# A minibinder against a Microbacterium HTH domain

## The starting interface

The starting design is an 88-residue helical minibinder that sits against an HTH domain-containing protein from Microbacterium, mainly through its own helices 3 and 4.

Target: MTSQTPHLVEELRAMIDDERISLEAVHRITGIEIESLQSFLDEDGSQAGVDLLMAETPLMPGDGGRLSTLIAQLTGGLQIDDDERVKSILESLVGVCGLTERNLARLLEVDESVVSSALDDISTVPAASRYKLGVRGSYLINAANQARR

Starting design: SKISAKEIVEGFRAFVEKGDAEKLKALFVKAGLSKEDADKIIKKKKEDLKEVYSSFKNGPGSASQAKIIFKYFLKDKLSKEKWEKIID

Backbone model:
Amino acid sequence: MTSQTPHLVEELRAMIDDERISLEAVHRITGIEIESLQSFLDEDGSQAGVDLLMAETPLMPGDGGRLSTLIAQLTGGLQIDDDERVKSILESLVGVCGLTERNLARLLEVDESVVSSALDDISTVPAASRYKLGVRGSYLINAANQARR
Amino acid sequence: SKISAKEIVEGFRAFVEKGDAEKLKALFVKAGLSKEDADKIIKKKKEDLKEVYSSFKNGPGSASQAKIIFKYFLKDKLSKEKWEKIID
Repeated sequence: MTSQTPHLVEELRAMIDDERISLEAVHRITGIEIESLQSFLDEDGSQAGVDLLMAETPLMPGDGGRLSTLIAQLTGGLQIDDDERVKSILESLVGVCGLTERNLARLLEVDESVVSSALDDISTVPAASRYKLGVRGSYLINAANQARR
Repeated sequence: SKISAKEIVEGFRAFVEKGDAEKLKALFVKAGLSKEDADKIIKKKKEDLKEVYSSFKNGPGSASQAKIIFKYFLKDKLSKEKWEKIID
């Protein structure tokens, strides 16, 4: 058999069939019109779905990027290891937001050594501390994103 | 297996913020696309590329998410063997 990766349309169709997401939710998240999403989902699966080289698509410019990103996040993104996700949250707070490890320790109410250990080797951090880092770190990312809008 | 999050972010940033497509073209070729296909994507899918960059520029865990977002952007254009190995 060919080693073709399942097409994006087939992945989205499967997620809807499995009730992992509804068409209405895709519409609300991406802003893509329901009719356009229906046309995308009704395309023949033997076609390449949204072929990047095709001249015509039922999606408006930019919709394909938003849709492929949502599919990526709900499939590959959710499969990222939880510990790696917590570490990545902290790395983003430091590298993108510019918070120091000391800032994080104070904001998250953990010892500075816990922050540095999580950035270096999160497997050495107790599970209760990893939970706190993940929950509060996610909150800080959301707060930073809302302030930058 | 060789494409880093830094390469992805830098390639998209240079293109979207500065109009310099050279790093992004090289990135697509490194991922397994021909020079011609890389050029076509950049010319025909500029708005899609802007939306992809916006999605990982500001999101939680932006470096790790850039890999997954980039990988799925190329899902329909690469063989399974190449697609599974572009970022490990």

On binder helix 3, Asp48 and Glu51 lie against the target's glycine-rich stretch from Gly62 to Arg66. The following loop reaches target Ser92 and Ile141. Helix 4 lays Ile68, Ile69 and Tyr72 along the target helix spanning Thr69 to Gly76, and the binder's tail meets the target's N-terminus.

Nothing here has been made or tested, so all structures and binding effects are predictions. Each mutant is compared with the baseline, the best design so far.

## Helix 3 and the glycine-rich stretch

What does E47W/K80T/W83L do, with one swap on helix 3 and two on helix 5?

Prediction: The calculation strongly disfavors it. Binder Trp47 rests on target Pro61 as the glutamate did, but the shorter Thr80 and Leu83 let go of target Ser3 and Thr5. Hydrogen bonds to target Ser88 and Ser92 also vanish, suggesting a wider disturbance.

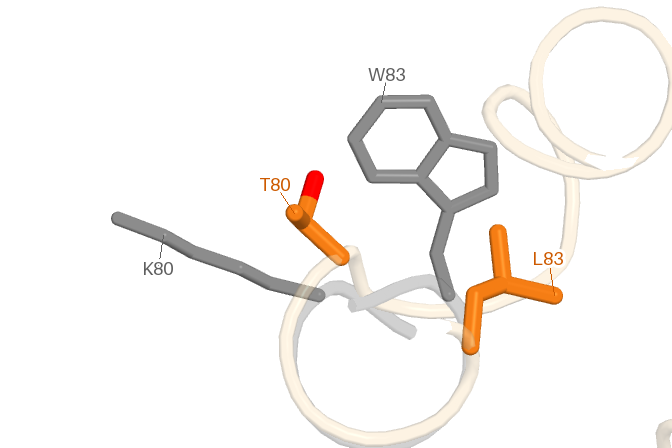
K80T and W83L, with the old binder laid onto the new pose and no target residue near enough to draw; close-ups show old side chains in gray, new ones in orange and target residues in blue. The close-ups each come from a single predicted structure, whose polar contacts are dashed; the description keeps to bonds found in a majority of the models.

How does E47H/K80S fare, on the same helices?

Prediction: Affinity is expected to fall sharply. Binder His47 keeps target Pro61, while Ser80 loses target Ser3 and helix 4 loses contacts with target Gln73 and Gly76. Both mutants alter binder positions 47 and 80 together, so their effects cannot be separated.

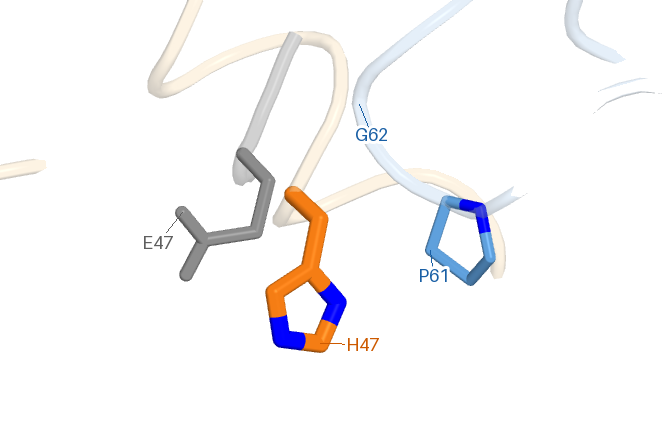
E47H beside target Pro61 and Gly62.

What about D48N/E51Y/N58V, on helix 3 and the following loop?

Prediction: This mutant is heavily disfavored. Binder Asn48 adds hydrogen bonds to the target backbone, and Val58 settles on target Asn145 and Arg148. However, Tyr51 cannot keep the glutamate's salt bridge to target Arg66, a plausible cost.

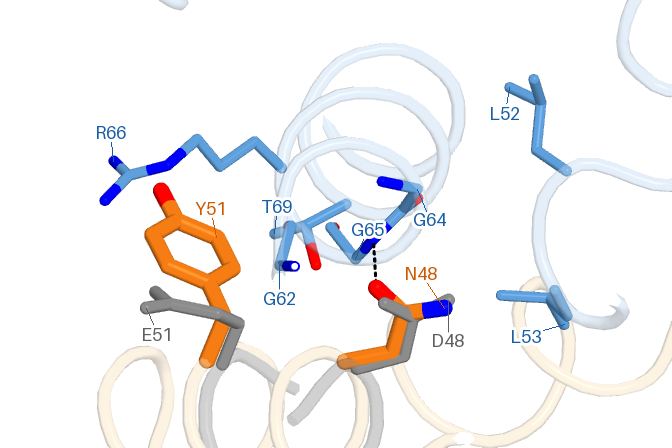
D48N and E51Y near target Gly62, Gly65, Arg66 and Thr69.

What follows from D48T/G61H/Y72S, spanning helix 3, the loop and helix 4?

Prediction: A large loss of affinity is expected, and the binder cannot be placed reliably. In the baseline, its Asp48 hydrogen-bonds to target Gly62, its Gly61 to target Ser92, and its Tyr72 covers target Ile71 and Ala72. Any of these swaps could be responsible.

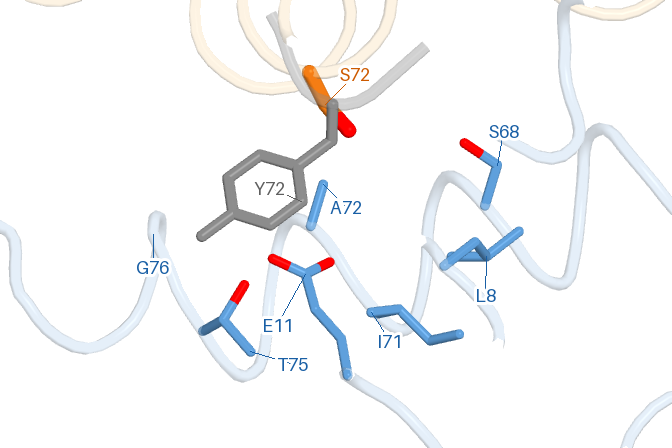
Y72S with target Ile71, Ala72, Thr75 and Gly76.

And K40L/D48Q/G61D, on helix 3 and the loop?

Prediction: The calculation strongly disfavors it and finds no dependable pose. Binder Lys40 had no stable contact to lose, so suspicion falls on lengthening Asp48 or replacing Gly61, whose flexibility may suit the loop.

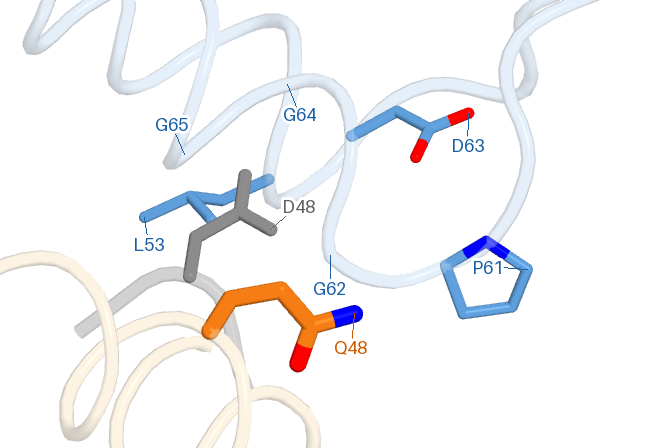
D48Q beside target Pro61 through Gly65.

## The loops and the target's Leu53 patch

What does D37N/P60Y/K77Y do, on helix 3 and the loops flanking helix 4?

Prediction: It is expected to enhance affinity, and becomes the baseline. Binder Tyr77 gives up the lysine's salt bridge to target Asp51 but stays on target Leu53, which binder Ile41 now joins and Asn37 grazes. A less charged surround may suit that leucine. Binder Tyr60 only brushes target Ser92 and Ile141, and no single swap can be credited.

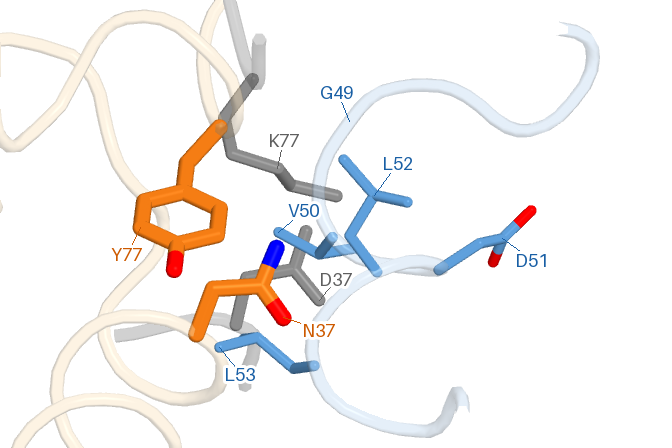
K77Y and D37N around target Val50, Asp51 and Leu53.

How does K45L/E47A compare, both on helix 3?

Prediction: Expected affinity is about the same, so the baseline stands. Binder Leu45 packs against target Leu53, which the lysine only skimmed, but binder Ile41 loses that contact. Ala47 still meets target Pro61, suggesting that the glutamate's charge is dispensable.

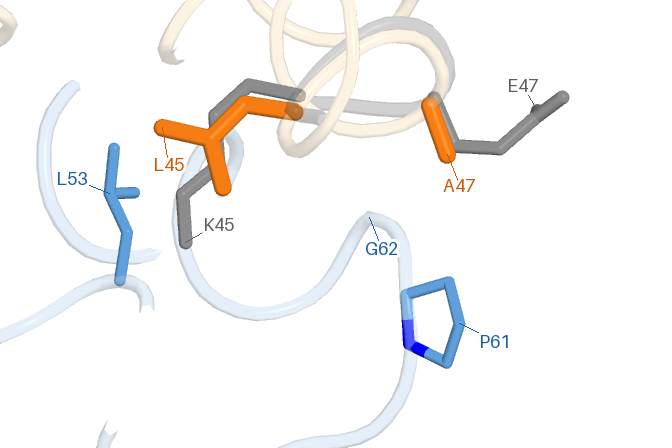
E47A and K45L with target Leu53, Pro61 and Gly62.

What comes of L33F/S62G/I69M, in two loops and helix 4?

Prediction: The calculation disfavors it. Binder Phe33 gains target Val50, and Met69 adds target Ala72 to the isoleucine's partners, while Gly62 loosens the serine's contact with target Ser88. The contacts give no clear cause, though glycine may leave the loop too mobile.

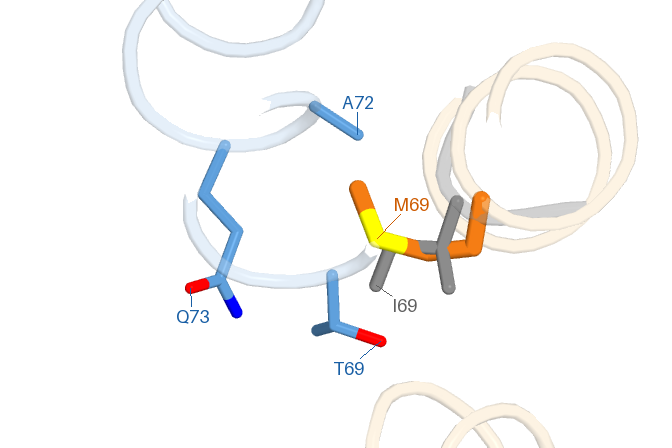
I69M against target Thr69, Ala72 and Gln73.

What about N37D/D76I, on helix 3 and the loop after helix 4?

Prediction: This pair is expected to reduce affinity. Binder Asp37 restores a negative charge beside target Leu53. Ile76 still touches target Leu8 but lacks the aspartate's hydrogen bond to its backbone, and the backbone bond to target Gly49 goes too. Those polar anchors may matter more than added hydrophobicity.

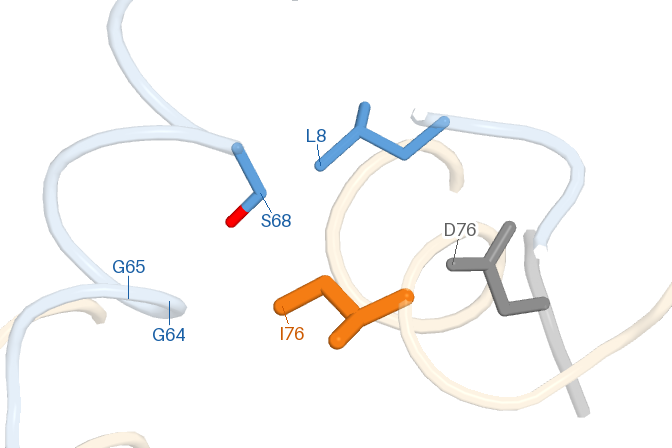
D76I near target Leu8, Gly64 and Ser68, with the old binder laid onto the new pose.

Where does E47T/D48H/S55Y lead, all along helix 3?

Prediction: It is strongly disfavored, with no trustworthy pose. Rings replace binder Asp48, which lay on the target's glycines, and Ser55, which grazed target Thr69, while Thr47 adds branching where the glutamate met target Pro61. Crowding is possible, but cannot be confirmed.

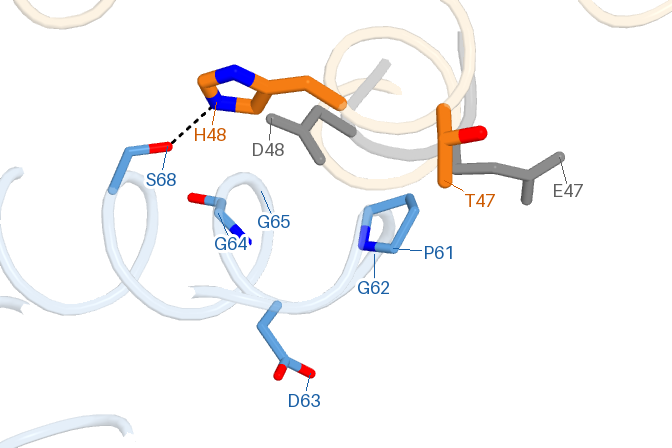
D48H and E47T near target Pro61 through Gly65.

## Helix 4 and the loop before it

What does N58Q/S64R/Y72M do, in the loop and helix 4?

Prediction: The calculation favors it, and it is carried forward as the baseline. Binder Arg64 turns the serine's hydrogen bond with target Glu84 into a salt bridge. Met72 loses the tyrosine's bond to target Thr75 but reaches target Leu8 and Ser68 while keeping Ile71 and Ala72. Binder Gln58 trades packing for a backbone hydrogen bond to target Asn145. Charge pairing and flexible packing may both help.

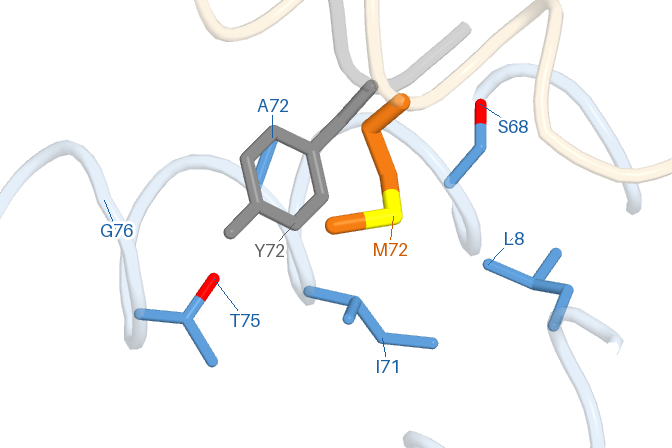
Y72M among target Leu8, Ser68, Ile71 and Ala72.

How does D48Y/G61V fare, on helix 3 and the loop?

Prediction: A steep drop in affinity is expected. Binder Tyr48 abandons the aspartate's partner, target Gly62, and hydrogen-bonds to target Gly64 and Ser68 instead. Binder Val61 loses the glycine's faint contact with target Ser92. Either position may be intolerant of bulk.

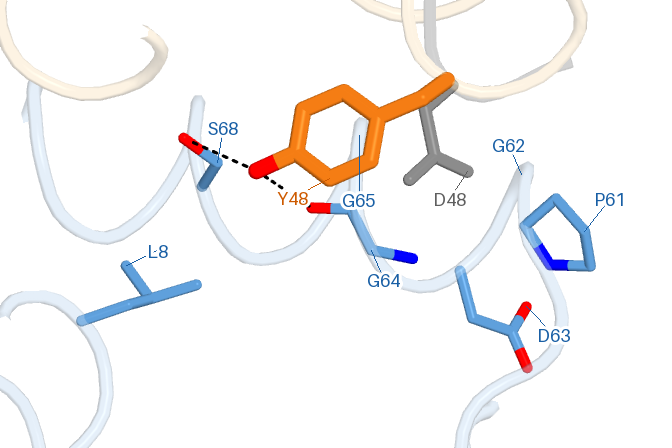
D48Y with target Gly62, Gly64, Gly65 and Ser68.

What follows from G59I/A66K, in the loop and helix 4?

Prediction: Affinity is expected to rise, making this the new baseline. Binder Gly59 hardly reached target Ile141, whereas Ile59 nestles against target Val96, Cys97, Ala144, Asn145 and Arg148, and takes over the backbone bond to Asn145. Binder position 66 has no lasting contact before or after, so filling this partly hydrophobic site is the likelier explanation.

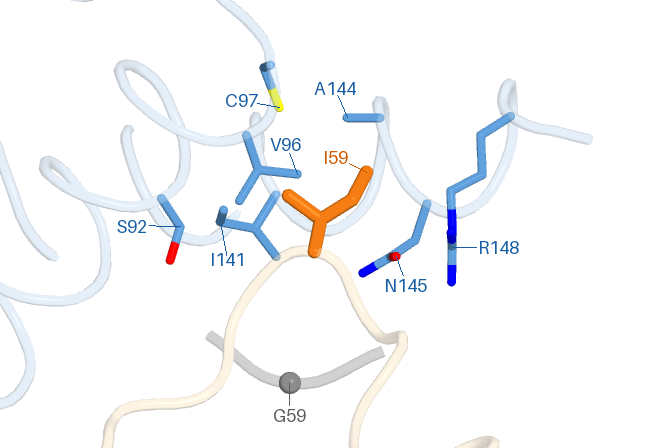
G59I among target Val96, Cys97, Ala144, Asn145 and Arg148, with the old binder laid onto the new pose.

## Helices 3 and 4 and their edges

What about D48M/F73S, one swap on each helix?

Prediction: The mutant is disfavored. Binder Met48 forms a backbone bond with target Pro61, but its nonpolar side chain cannot replace the aspartate's bond to target Gly62. Binder position 73 skims target Ser68 either way, though losing phenylalanine might weaken the binder's own fold.

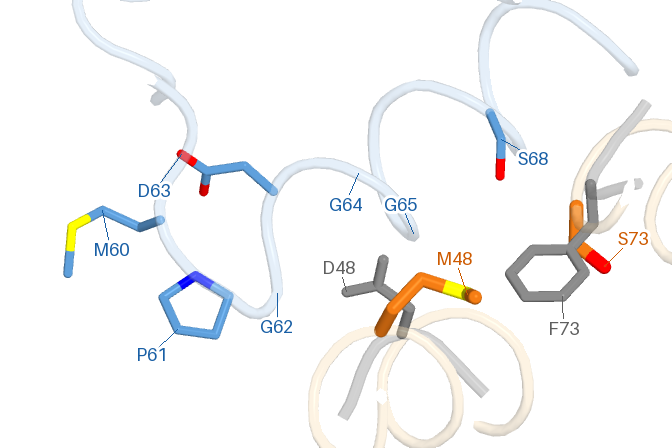
D48M and F73S near target Pro61, Gly62, Gly65 and Ser68.

How does N37I/D48N/Q65Y compare, again across both helices?

Prediction: It is expected to reduce affinity. Binder Asn48 keeps and extends the aspartate's backbone bonding, but Ile37 moves from target Leu53 to Val50, and Tyr65 loses the glutamine's hydrogen bond to target Gln73. That lost polar match may contribute.

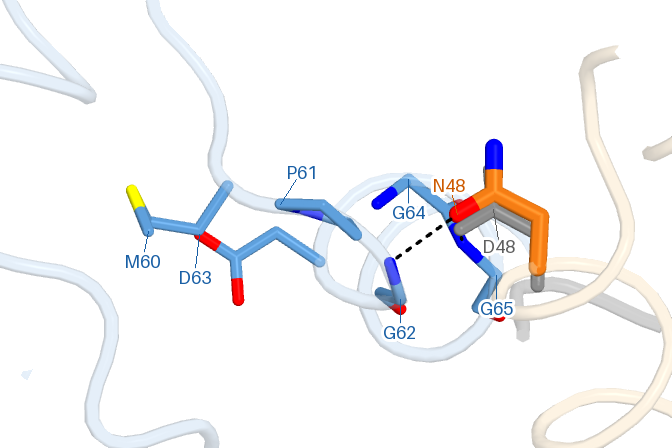
D48N beside target Gly62, Gly64 and Gly65.

What does K40L/I59Y do, on helix 3 and the loop?

Prediction: The calculation is essentially indifferent, and the baseline stays. Binder Leu40 sits more firmly than the lysine on target Leu53 and Met54. Tyr59 keeps all the isoleucine's partners, suggesting that this site accepts either an aliphatic or an aromatic side chain.

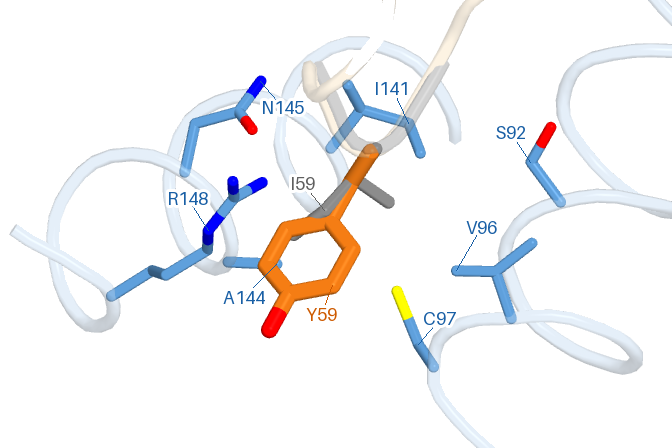
I59Y among target Val96, Cys97, Ala144, Asn145 and Arg148.

And K18E/K44N/K75A, which replaces lysines on helices 1, 3 and 4?

Prediction: Little change in affinity is expected, and the swaps are not kept. Binder position 18 stays off the interface, Asn44 loses a hydrogen bond to the backbone of target Leu53, and Ala75 gives up the salt bridge to target Glu11. These links appear dispensable, perhaps because water competes for them.

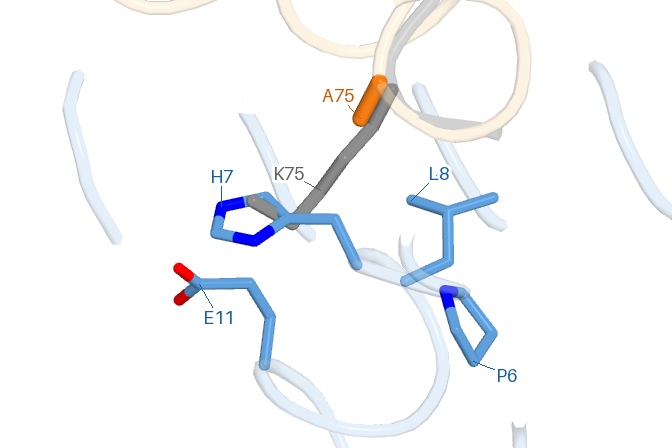
K75A near target Pro6, His7, Leu8 and Glu11.

What comes of D48N/R64K/I68T, on helices 3 and 4?

Prediction: It is neither favored nor disfavored, leaving the baseline in place. Binder Asn48 bonds to the target's glycine backbone, Lys64 preserves the salt bridge to target Glu84, and Thr68 keeps target Ala72 and Gly76 while losing Ile80. Asparagine at 48 is thus tolerable here, which points to the accompanying swaps in its earlier mutants.

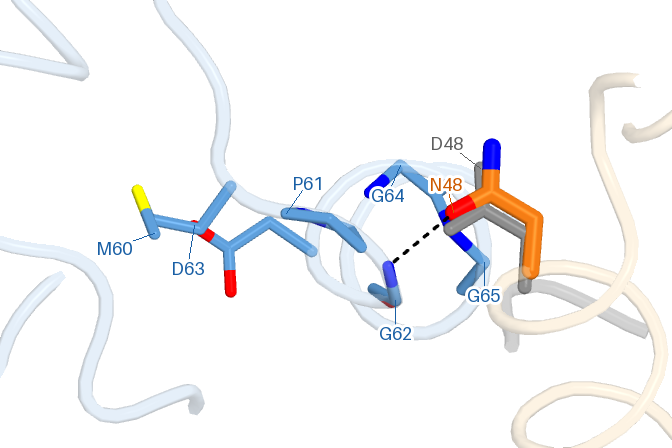
D48N against target Gly62, Gly64 and Gly65.

## The whole interface

The best design carries D37N/P60Y/K77Y, N58Q/S64R/Y72M and G59I/A66K. The calculation favors it strongly over the start and models its interface with confidence.

Final design: SKISAKEIVEGFRAFVEKGDAEKLKALFVKAGLSKENADKIIKKKKEDLKEVYSSFKQIYGSARQKKIIFKMFLKDYLSKEKWEKIID

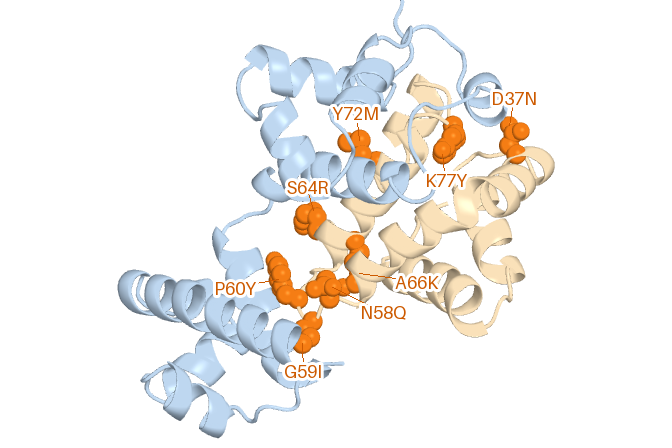
The final complex, with the target pale blue, the binder pale orange and side chains that differ from the start as orange spheres.

## What this target wants

The predictions favor a large hydrophobic side chain, isoleucine or tyrosine, at binder position 59, facing target Val96 and Cys97. Along helix 4, they favor arginine or lysine at 64 opposite target Glu84, a hydrogen-bonding glutamine at 65 for target Gln73, and nonpolar packing from Ile69 and Met72. Around target Leu53, the favored design has uncharged Asn37, Ile41 and Tyr77, while its Tyr60 rests on target Ile89 and Ile141.

The target's glycine-rich stretch appears to want a compact hydrogen-bonding residue, aspartate or asparagine, at binder position 48, with Glu51 nearby to pair with target Arg66. Binder Asp76 seems worth keeping for its bond to the backbone of target Leu8.

The predictions argue against long or bulky residues at binder position 48, replacing binder Gly61, and shortening binder Lys80 while changing position 47. Since every mutant combines swaps, these preferences remain inferences. Extra hydrophobic contact from binder positions 40 and 45 brings no evident predicted gain.